A lysine on one of the target's helices is the landmark of this site: two phenylalanines of the starting antibody rest against it, and one also makes a backbone hydrogen bond to it. The target is a hemerythrin-like domain-containing protein from Pseudomonadota, and the binder is an Fv.

Target: MSTIVDFLGADHRACDDLFASAEAAAAQKNWDSARTLFTRFHEAMEHHLTMEEEVLFPAFEKRPGMAAGPTQVMRSEHVQMRGLMDDMANAVAASNRDGYLGLSETLNMLMQQHNLKEENMLYPMSDQVLNSERDGLIRTMEGMAR

Starting Fv: VH: QVQLQESGPGLVKPSETLSLTCTVSGFSSSRLMLHWVRQAPGKGLEWLGVILSPGYTLYNTPFTSRLTISVDTSKNQFSLKLSSVTAADTAVYYCARNEDFVIAHWGQGTLVTVSS VL: EIVLTQSPDFQSVTPKEKVTITCRASQSVWKFLHWYQQKPDQSPKLLIKHVSELQSGIPSRFSGSGSGTDFTLTINSLEAEDAATYYCQQDFYTNPTFGQGTKLEIK

Backbone model:
């Protein structure tokens, strides 16, 4: 049976791969590929954040003592990440290499720091405190439309 | 290696704006999280804020109305402006950067005294 | 704001002693807790990150432990050059915060 760590951690790695591919295309000025790959990354990342915000975080936040916990931090960081992705969408549409690569460096730093907190604290904690609900939560997230 | 150097006026009058510069050498400023931290004489460390390329900032809550952090990537320079200063803003001001997502490399600091 | 409270504020210590400094967080910071050393008239220096990961070049007499809200920095055989002020710092929450500091002086 899959764990929350395994399921969402794998999704982090899938998003990382798309992110790296879009960055490489933009660096090479392959703008048709960069726009396509960034769009795939942006959609994959938005889907990832939505699974957390609509399914994982609400389930976690219902546990006693968890309302002021780590998911408030994660939600705040999601807002920052979406803002950066919006700016990156504008940069890639404008074929702005230096703008895109600068934003890409910033998002990478935020995203990897964010993922560190989730993979080493929030996801393992969720597997423990939501153990009886875990399989249902994963099936719900797997069933969400992109 | 990475070097951070703070510079500024040393003395600022009350109600004026404190302005500092942090010059970075050894890597591009477009690739770092740069923090400003201060230390009043004989006191502990106080985090002021951070700037992320290309200029996204986050400020410590008490400073949000008075603090501006900015970057000029063409000069590899970061700036701090703190408005409406009082004697309570007298401190050594540090710039610092992350390594592996933790604040690790600090400048030497520059003392700013707020005095009439 | 997450408050980090260190204990003690000040300690006079003898070389070769084992020294323990504690840091308590007002809310859990899990393992996002770091330790800095600051010698007089110097900038802070990162000693330990993520509770227990010793930085390159830091002597093995330094160690860190804890999780959640309670953390400890240990110096297992104090050397004279360890006279300094020590700070804990958390960066799990949006605004990083520092403890108030623990000053160690040599007797």

All structures here are computed, and each outcome reflects a model's score for the interface rather than a measurement. Numbering runs sequentially along each chain, not by an antibody scheme.

## Mutant 1: light-chain F32W

Light-chain Phe32, in CDR-L1, lies against target Leu116 and Lys117. With tryptophan there, predicted affinity rises sharply, and the swap is kept. Trp32 holds both contacts and adds target Met121, probably because its larger ring spans more nonpolar surface. Heavy-chain Arg31 also gains target Met109, while light-chain Phe92 loses target Met74.

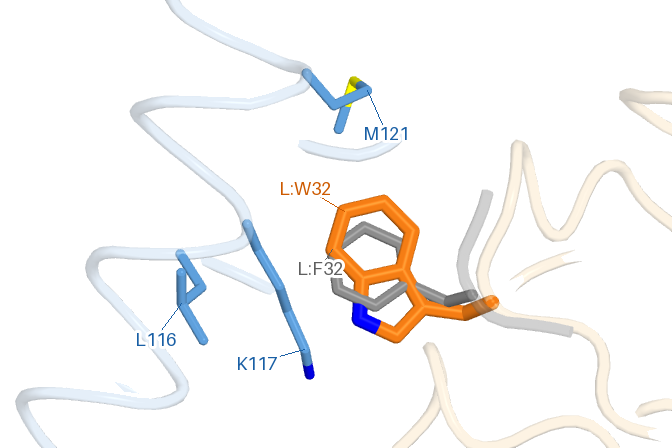
Light-chain F32W, with the old side chain gray, the new one orange, and target Leu116, Lys117 and Met121 blue. The close-ups each come from a single predicted structure, whose polar contacts are dashed; a bond that most other predictions lack is treated as absent in the text.

## Mutant 2: heavy-chain S30R, light-chain W32F

Heavy-chain Ser30, in CDR-H1, grazes target Glu105, while light-chain Trp32 covers target Leu116, Lys117 and Met121. The pair gives a predicted loss and is dropped. Arg30 only brushes target Leu101, Gly102 and Glu105, and Phe32 gives up Met121. The smaller ring is the likely cause, though this mutant cannot separate the swaps.

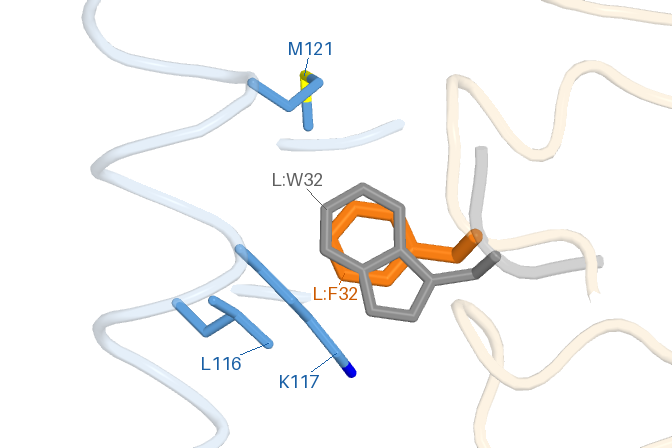
Light-chain W32F beside target Leu116, Lys117 and Met121.

## Mutant 3: heavy-chain M33Q, light-chain W30Y

Heavy-chain Met33 (CDR-H1) touches target Met109, and light-chain Trp30 (CDR-L1) sits on target Pro70, Met121 and Met125. The mutant is superior by the score, so both swaps carry forward. Gln33 and Tyr30 keep the same partners, and heavy-chain Tyr56 loses target Leu110. These contacts don't explain the gain, and neither swap can claim it alone.

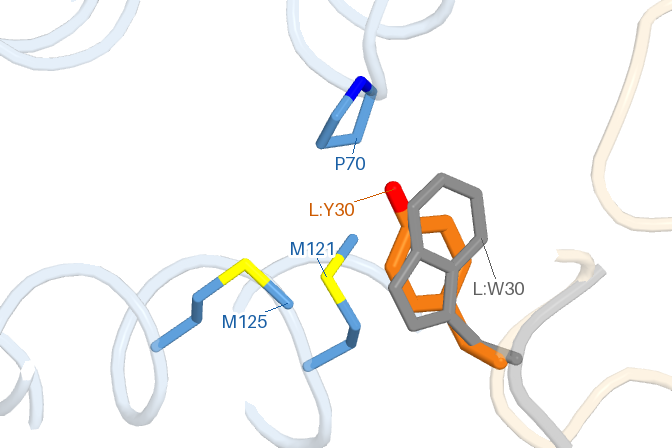
Light-chain W30Y with target Pro70, Met121 and Met125.

## Mutant 4: heavy-chain L52F, light-chain P96K

Heavy-chain Leu52, in CDR-H2, meets target Thr106 and Leu110; light-chain Pro96, in CDR-L3, has no consistent target partner. Predicted affinity rises, making this the best design so far. Phe52 trades Thr106 for target Met109 and keeps Leu110, which heavy-chain Tyr56 also regains. Since Lys96 makes no stable contact either, a ring on hydrophobic side chains is the more obvious explanation, but an indirect contribution from the lysine remains possible.

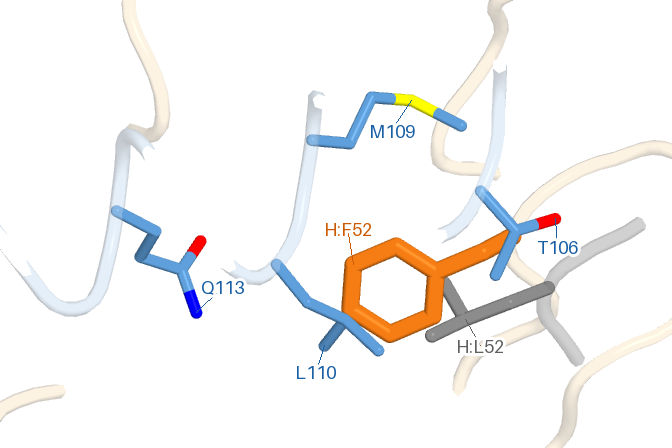
Heavy-chain L52F among target Thr106, Met109, Leu110 and Gln113.

## Mutant 5: heavy-chain L58V, light-chain Q27V

Heavy-chain Leu58 (CDR-H2) skims target Gln80, and light-chain Gln27 (CDR-L1) skims target Ala68. Predicted affinity is essentially unchanged, and neither swap is kept. The valines lose those faint contacts, while heavy-chain Gln33 gains a hydrogen bond to target Gln113. Both swapped positions look peripheral.

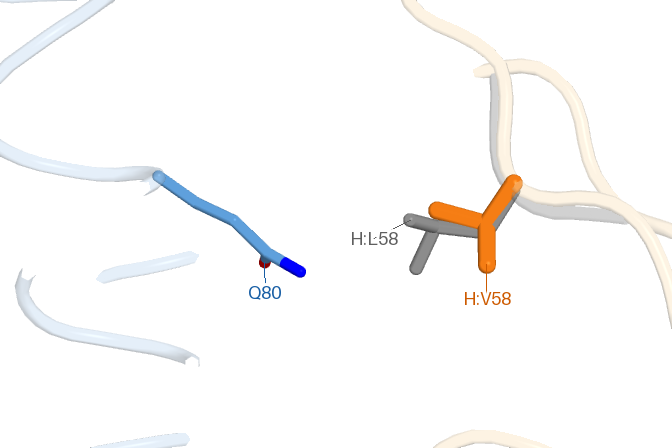
Heavy-chain L58V near target Gln80.

## Mutant 6: light-chain Q27V and W32Q

Light-chain Gln27 just reaches target Ala68, whereas Trp32 lies across target Leu116, Lys117 and Met121. A large predicted loss follows. Val27 has no stable contact, Gln32 merely grazes Lys117 and Met121, and heavy-chain Phe52 and Tyr56 lose target Met109 and Thr106, respectively. Q27V appeared harmless in mutant 5, which points to the missing indole ring.

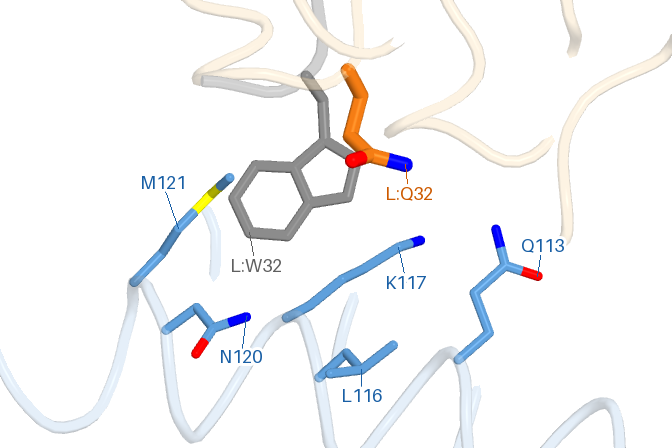
Light-chain W32Q with target Gln113, Leu116, Lys117, Asn120 and Met121.

## Mutant 7: heavy-chain F52N

Heavy-chain Phe52 rests on target Met109 and Leu110. Asparagine is far inferior by the score. It reaches only target Thr106, and heavy-chain Tyr56 comes off Leu110 too. A short polar amide seems a poor cover for this greasy patch, which leucine partly covered and phenylalanine covers more fully.

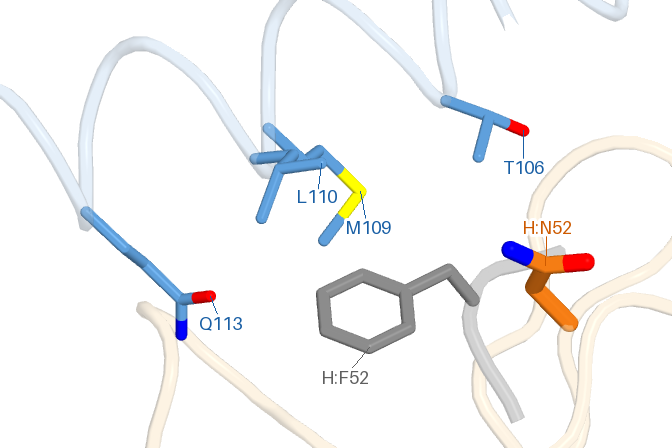
Heavy-chain F52N facing target Thr106, Met109, Leu110 and Gln113.

## Mutant 8: heavy-chain S30N

Heavy-chain Ser30 makes glancing contact with target Glu105. Predicted affinity holds about level, so serine stays. Asn30 is just as loosely engaged, as one would expect at the rim. The hydrogen bond from heavy-chain Gln33 to target Gln113 appears again, still without evident benefit.

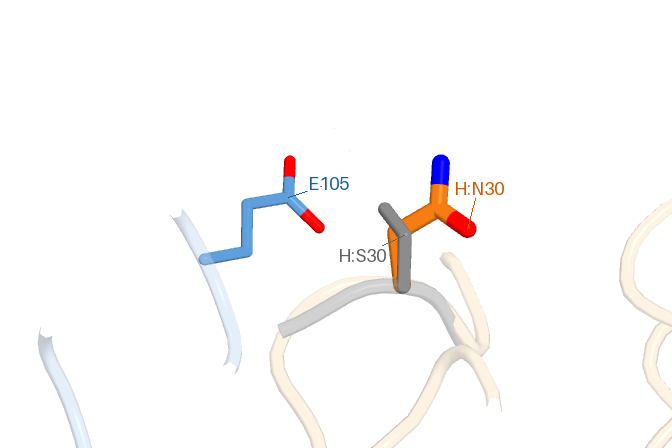
Heavy-chain S30N next to target Glu105.

## Mutant 9: light-chain Y30R

Light-chain Tyr30 lies on target Pro70, Met121 and Met125. With arginine, predicted affinity falls steeply. The modelled complex is too uncertain for its contacts to be read. Plausibly, a proline and two methionines welcome an aromatic face, whether tyrosine or tryptophan, but offer a charged group little.

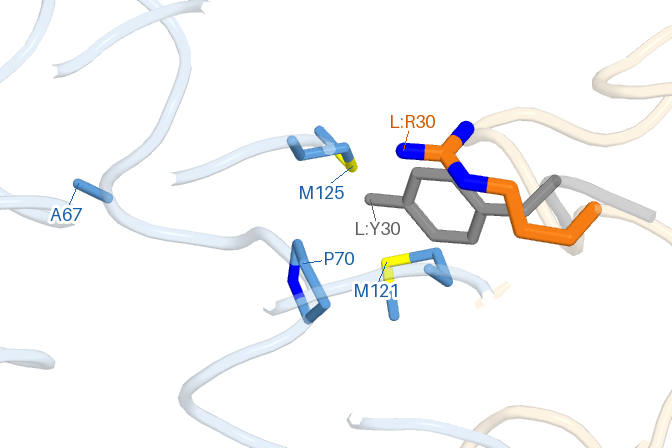
Light-chain Y30R with target Ala67, Pro70, Met121 and Met125.

## Mutant 10: light-chain Q27L and W32A

These swaps replace light-chain Gln27, at the edge of target Ala68, and Trp32, on target Leu116, Lys117 and Met121. The result scores far below the best design so far. Leu27 brushes Ala68 much as glutamine did, but Ala32 has no lasting contact. A methyl group is presumably too short to stand in for the ring.

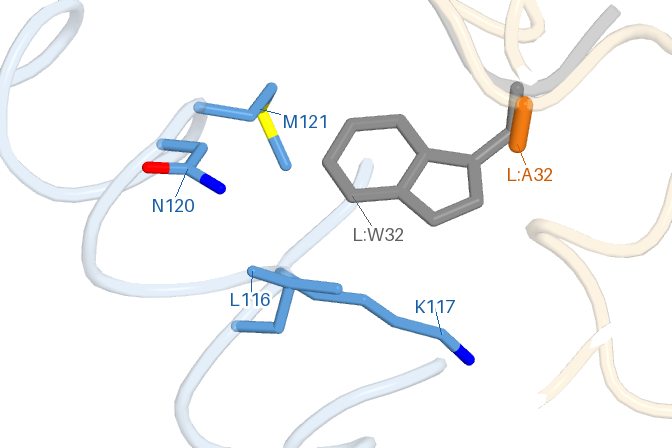
Light-chain W32A opposite target Leu116, Lys117, Asn120 and Met121.

## Mutant 11: light-chain W32F

Here light-chain Trp32, which spans target Leu116, Lys117 and Met121, is changed alone. Predicted affinity falls, and tryptophan stays. Phe32 retains Leu116 and Lys117 but misses Met121. Heavy-chain Phe101 also loses Leu116, although light-chain Phe92 recovers target Met74. This agrees with mutant 1 and suggests that ring area matters: tryptophan leads, phenylalanine follows, and the mutants with no ring here trail.

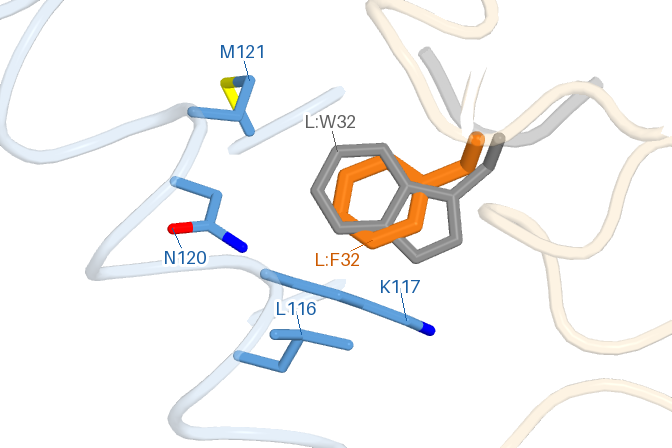
Light-chain W32F alongside target Leu116, Lys117, Asn120 and Met121.

## Mutant 12: light-chain W32Q and D91L

Light-chain Trp32 covers target Leu116, Lys117 and Met121, and light-chain Asp91, in CDR-L3, lightly touches that lysine. The predicted loss is large, and no reliable binding arrangement emerges. Losing the ring may be enough to account for it, given mutant 6, so the effect of removing the acid remains unknown.

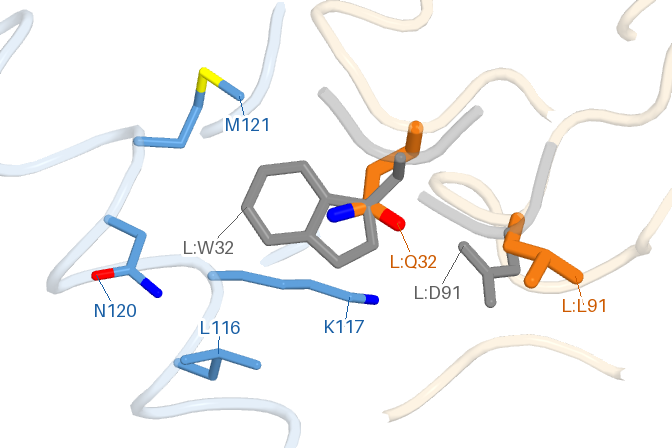
Light-chain W32Q and D91L with target Leu116, Lys117, Asn120 and Met121.

## Mutant 13: heavy-chain Y56S

Heavy-chain Tyr56, in CDR-H2, contacts target Gln80, Thr106 and Leu110. Serine sends predicted affinity sharply down. Ser56 has no steady partner and the binder shifts: heavy-chain Phe52 leaves target Met109 and Leu110 for Gln80, and heavy-chain Pro54 leaves target Gly102. The tyrosine probably helps seat the whole loop.

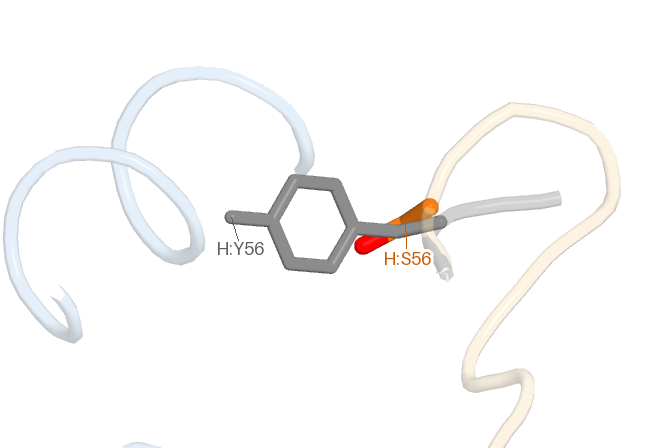
Heavy-chain Y56S, with the old binder overlaid on the new pose and no target residue near enough to draw.

## Mutant 14: heavy-chain R31V and Q33W

In CDR-H1, heavy-chain Arg31 leans on target Glu105 and Gln33 on target Met109. By the score, the double swap is far inferior. Val31 still touches Glu105, adding a backbone hydrogen bond, and Trp33 reaches target Gln113 as well as Met109. However, heavy-chain Phe52, Pro54 and Tyr56 lose target Met109, Gly102 and Leu110, respectively. The bulky indole may crowd CDR-H2, or the lost positive charge near Glu105 may matter; the two cannot be told apart here.

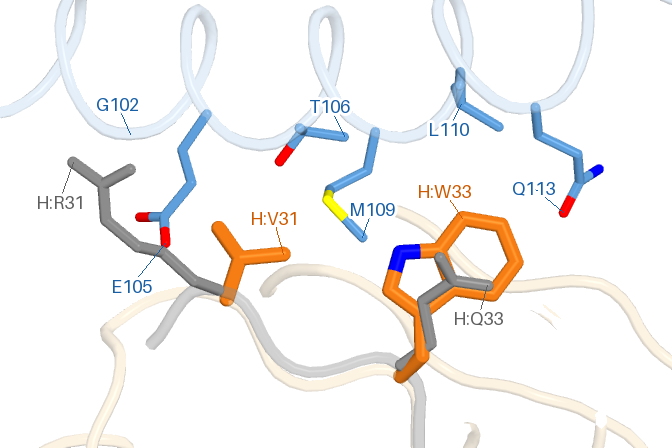
Heavy-chain R31V and Q33W with target Gly102, Glu105, Thr106, Met109, Leu110 and Gln113.

## What the predictions favor

The best design overall is mutant 4, a large predicted gain over the start. It carries heavy-chain M33Q and L52F with light-chain W30Y, F32W and P96K.

Final Fv: VH: QVQLQESGPGLVKPSETLSLTCTVSGFSSSRLQLHWVRQAPGKGLEWLGVIFSPGYTLYNTPFTSRLTISVDTSKNQFSLKLSSVTAADTAVYYCARNEDFVIAHWGQGTLVTVSS VL: EIVLTQSPDFQSVTPKEKVTITCRASQSVYKWLHWYQQKPDQSPKLLIKHVSELQSGIPSRFSGSGSGTDFTLTINSLEAEDAATYYCQQDFYTNKTFGQGTKLEIK

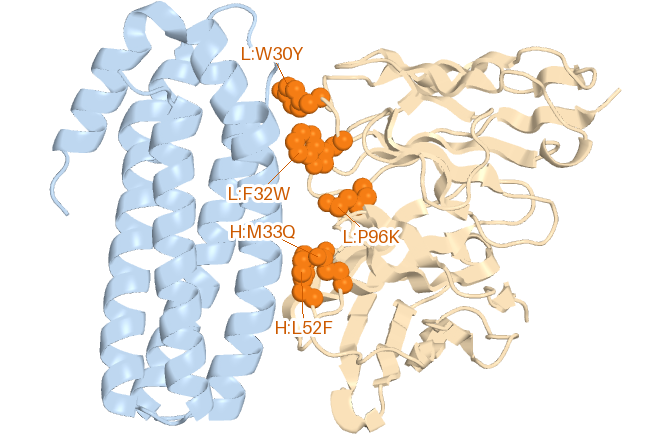
The final complex, with the target pale blue, the binder pale orange, and side chains that differ from the start as orange spheres.

The predictions favor aromatic rings laid over the target's methionine- and leucine-rich helices. On the light chain, that means tryptophan at 32 for target Leu116, Lys117 and Met121, and tyrosine or tryptophan at 30 for target Pro70, Met121 and Met125. On the heavy chain, it means Phe52 and Tyr56 together around target Leu110. Heavy-chain Phe101 and light-chain Phe92 and Tyr93 also line the modelled interface, though no swap tests them.

Heavy-chain 30 and 58 and light-chain 27 appear to tolerate modest changes without rewarding them. The predictions argue against small or nonaromatic polar residues in place of the tested rings, arginine at light-chain 30, and combining valine at heavy-chain 31 with tryptophan at 33.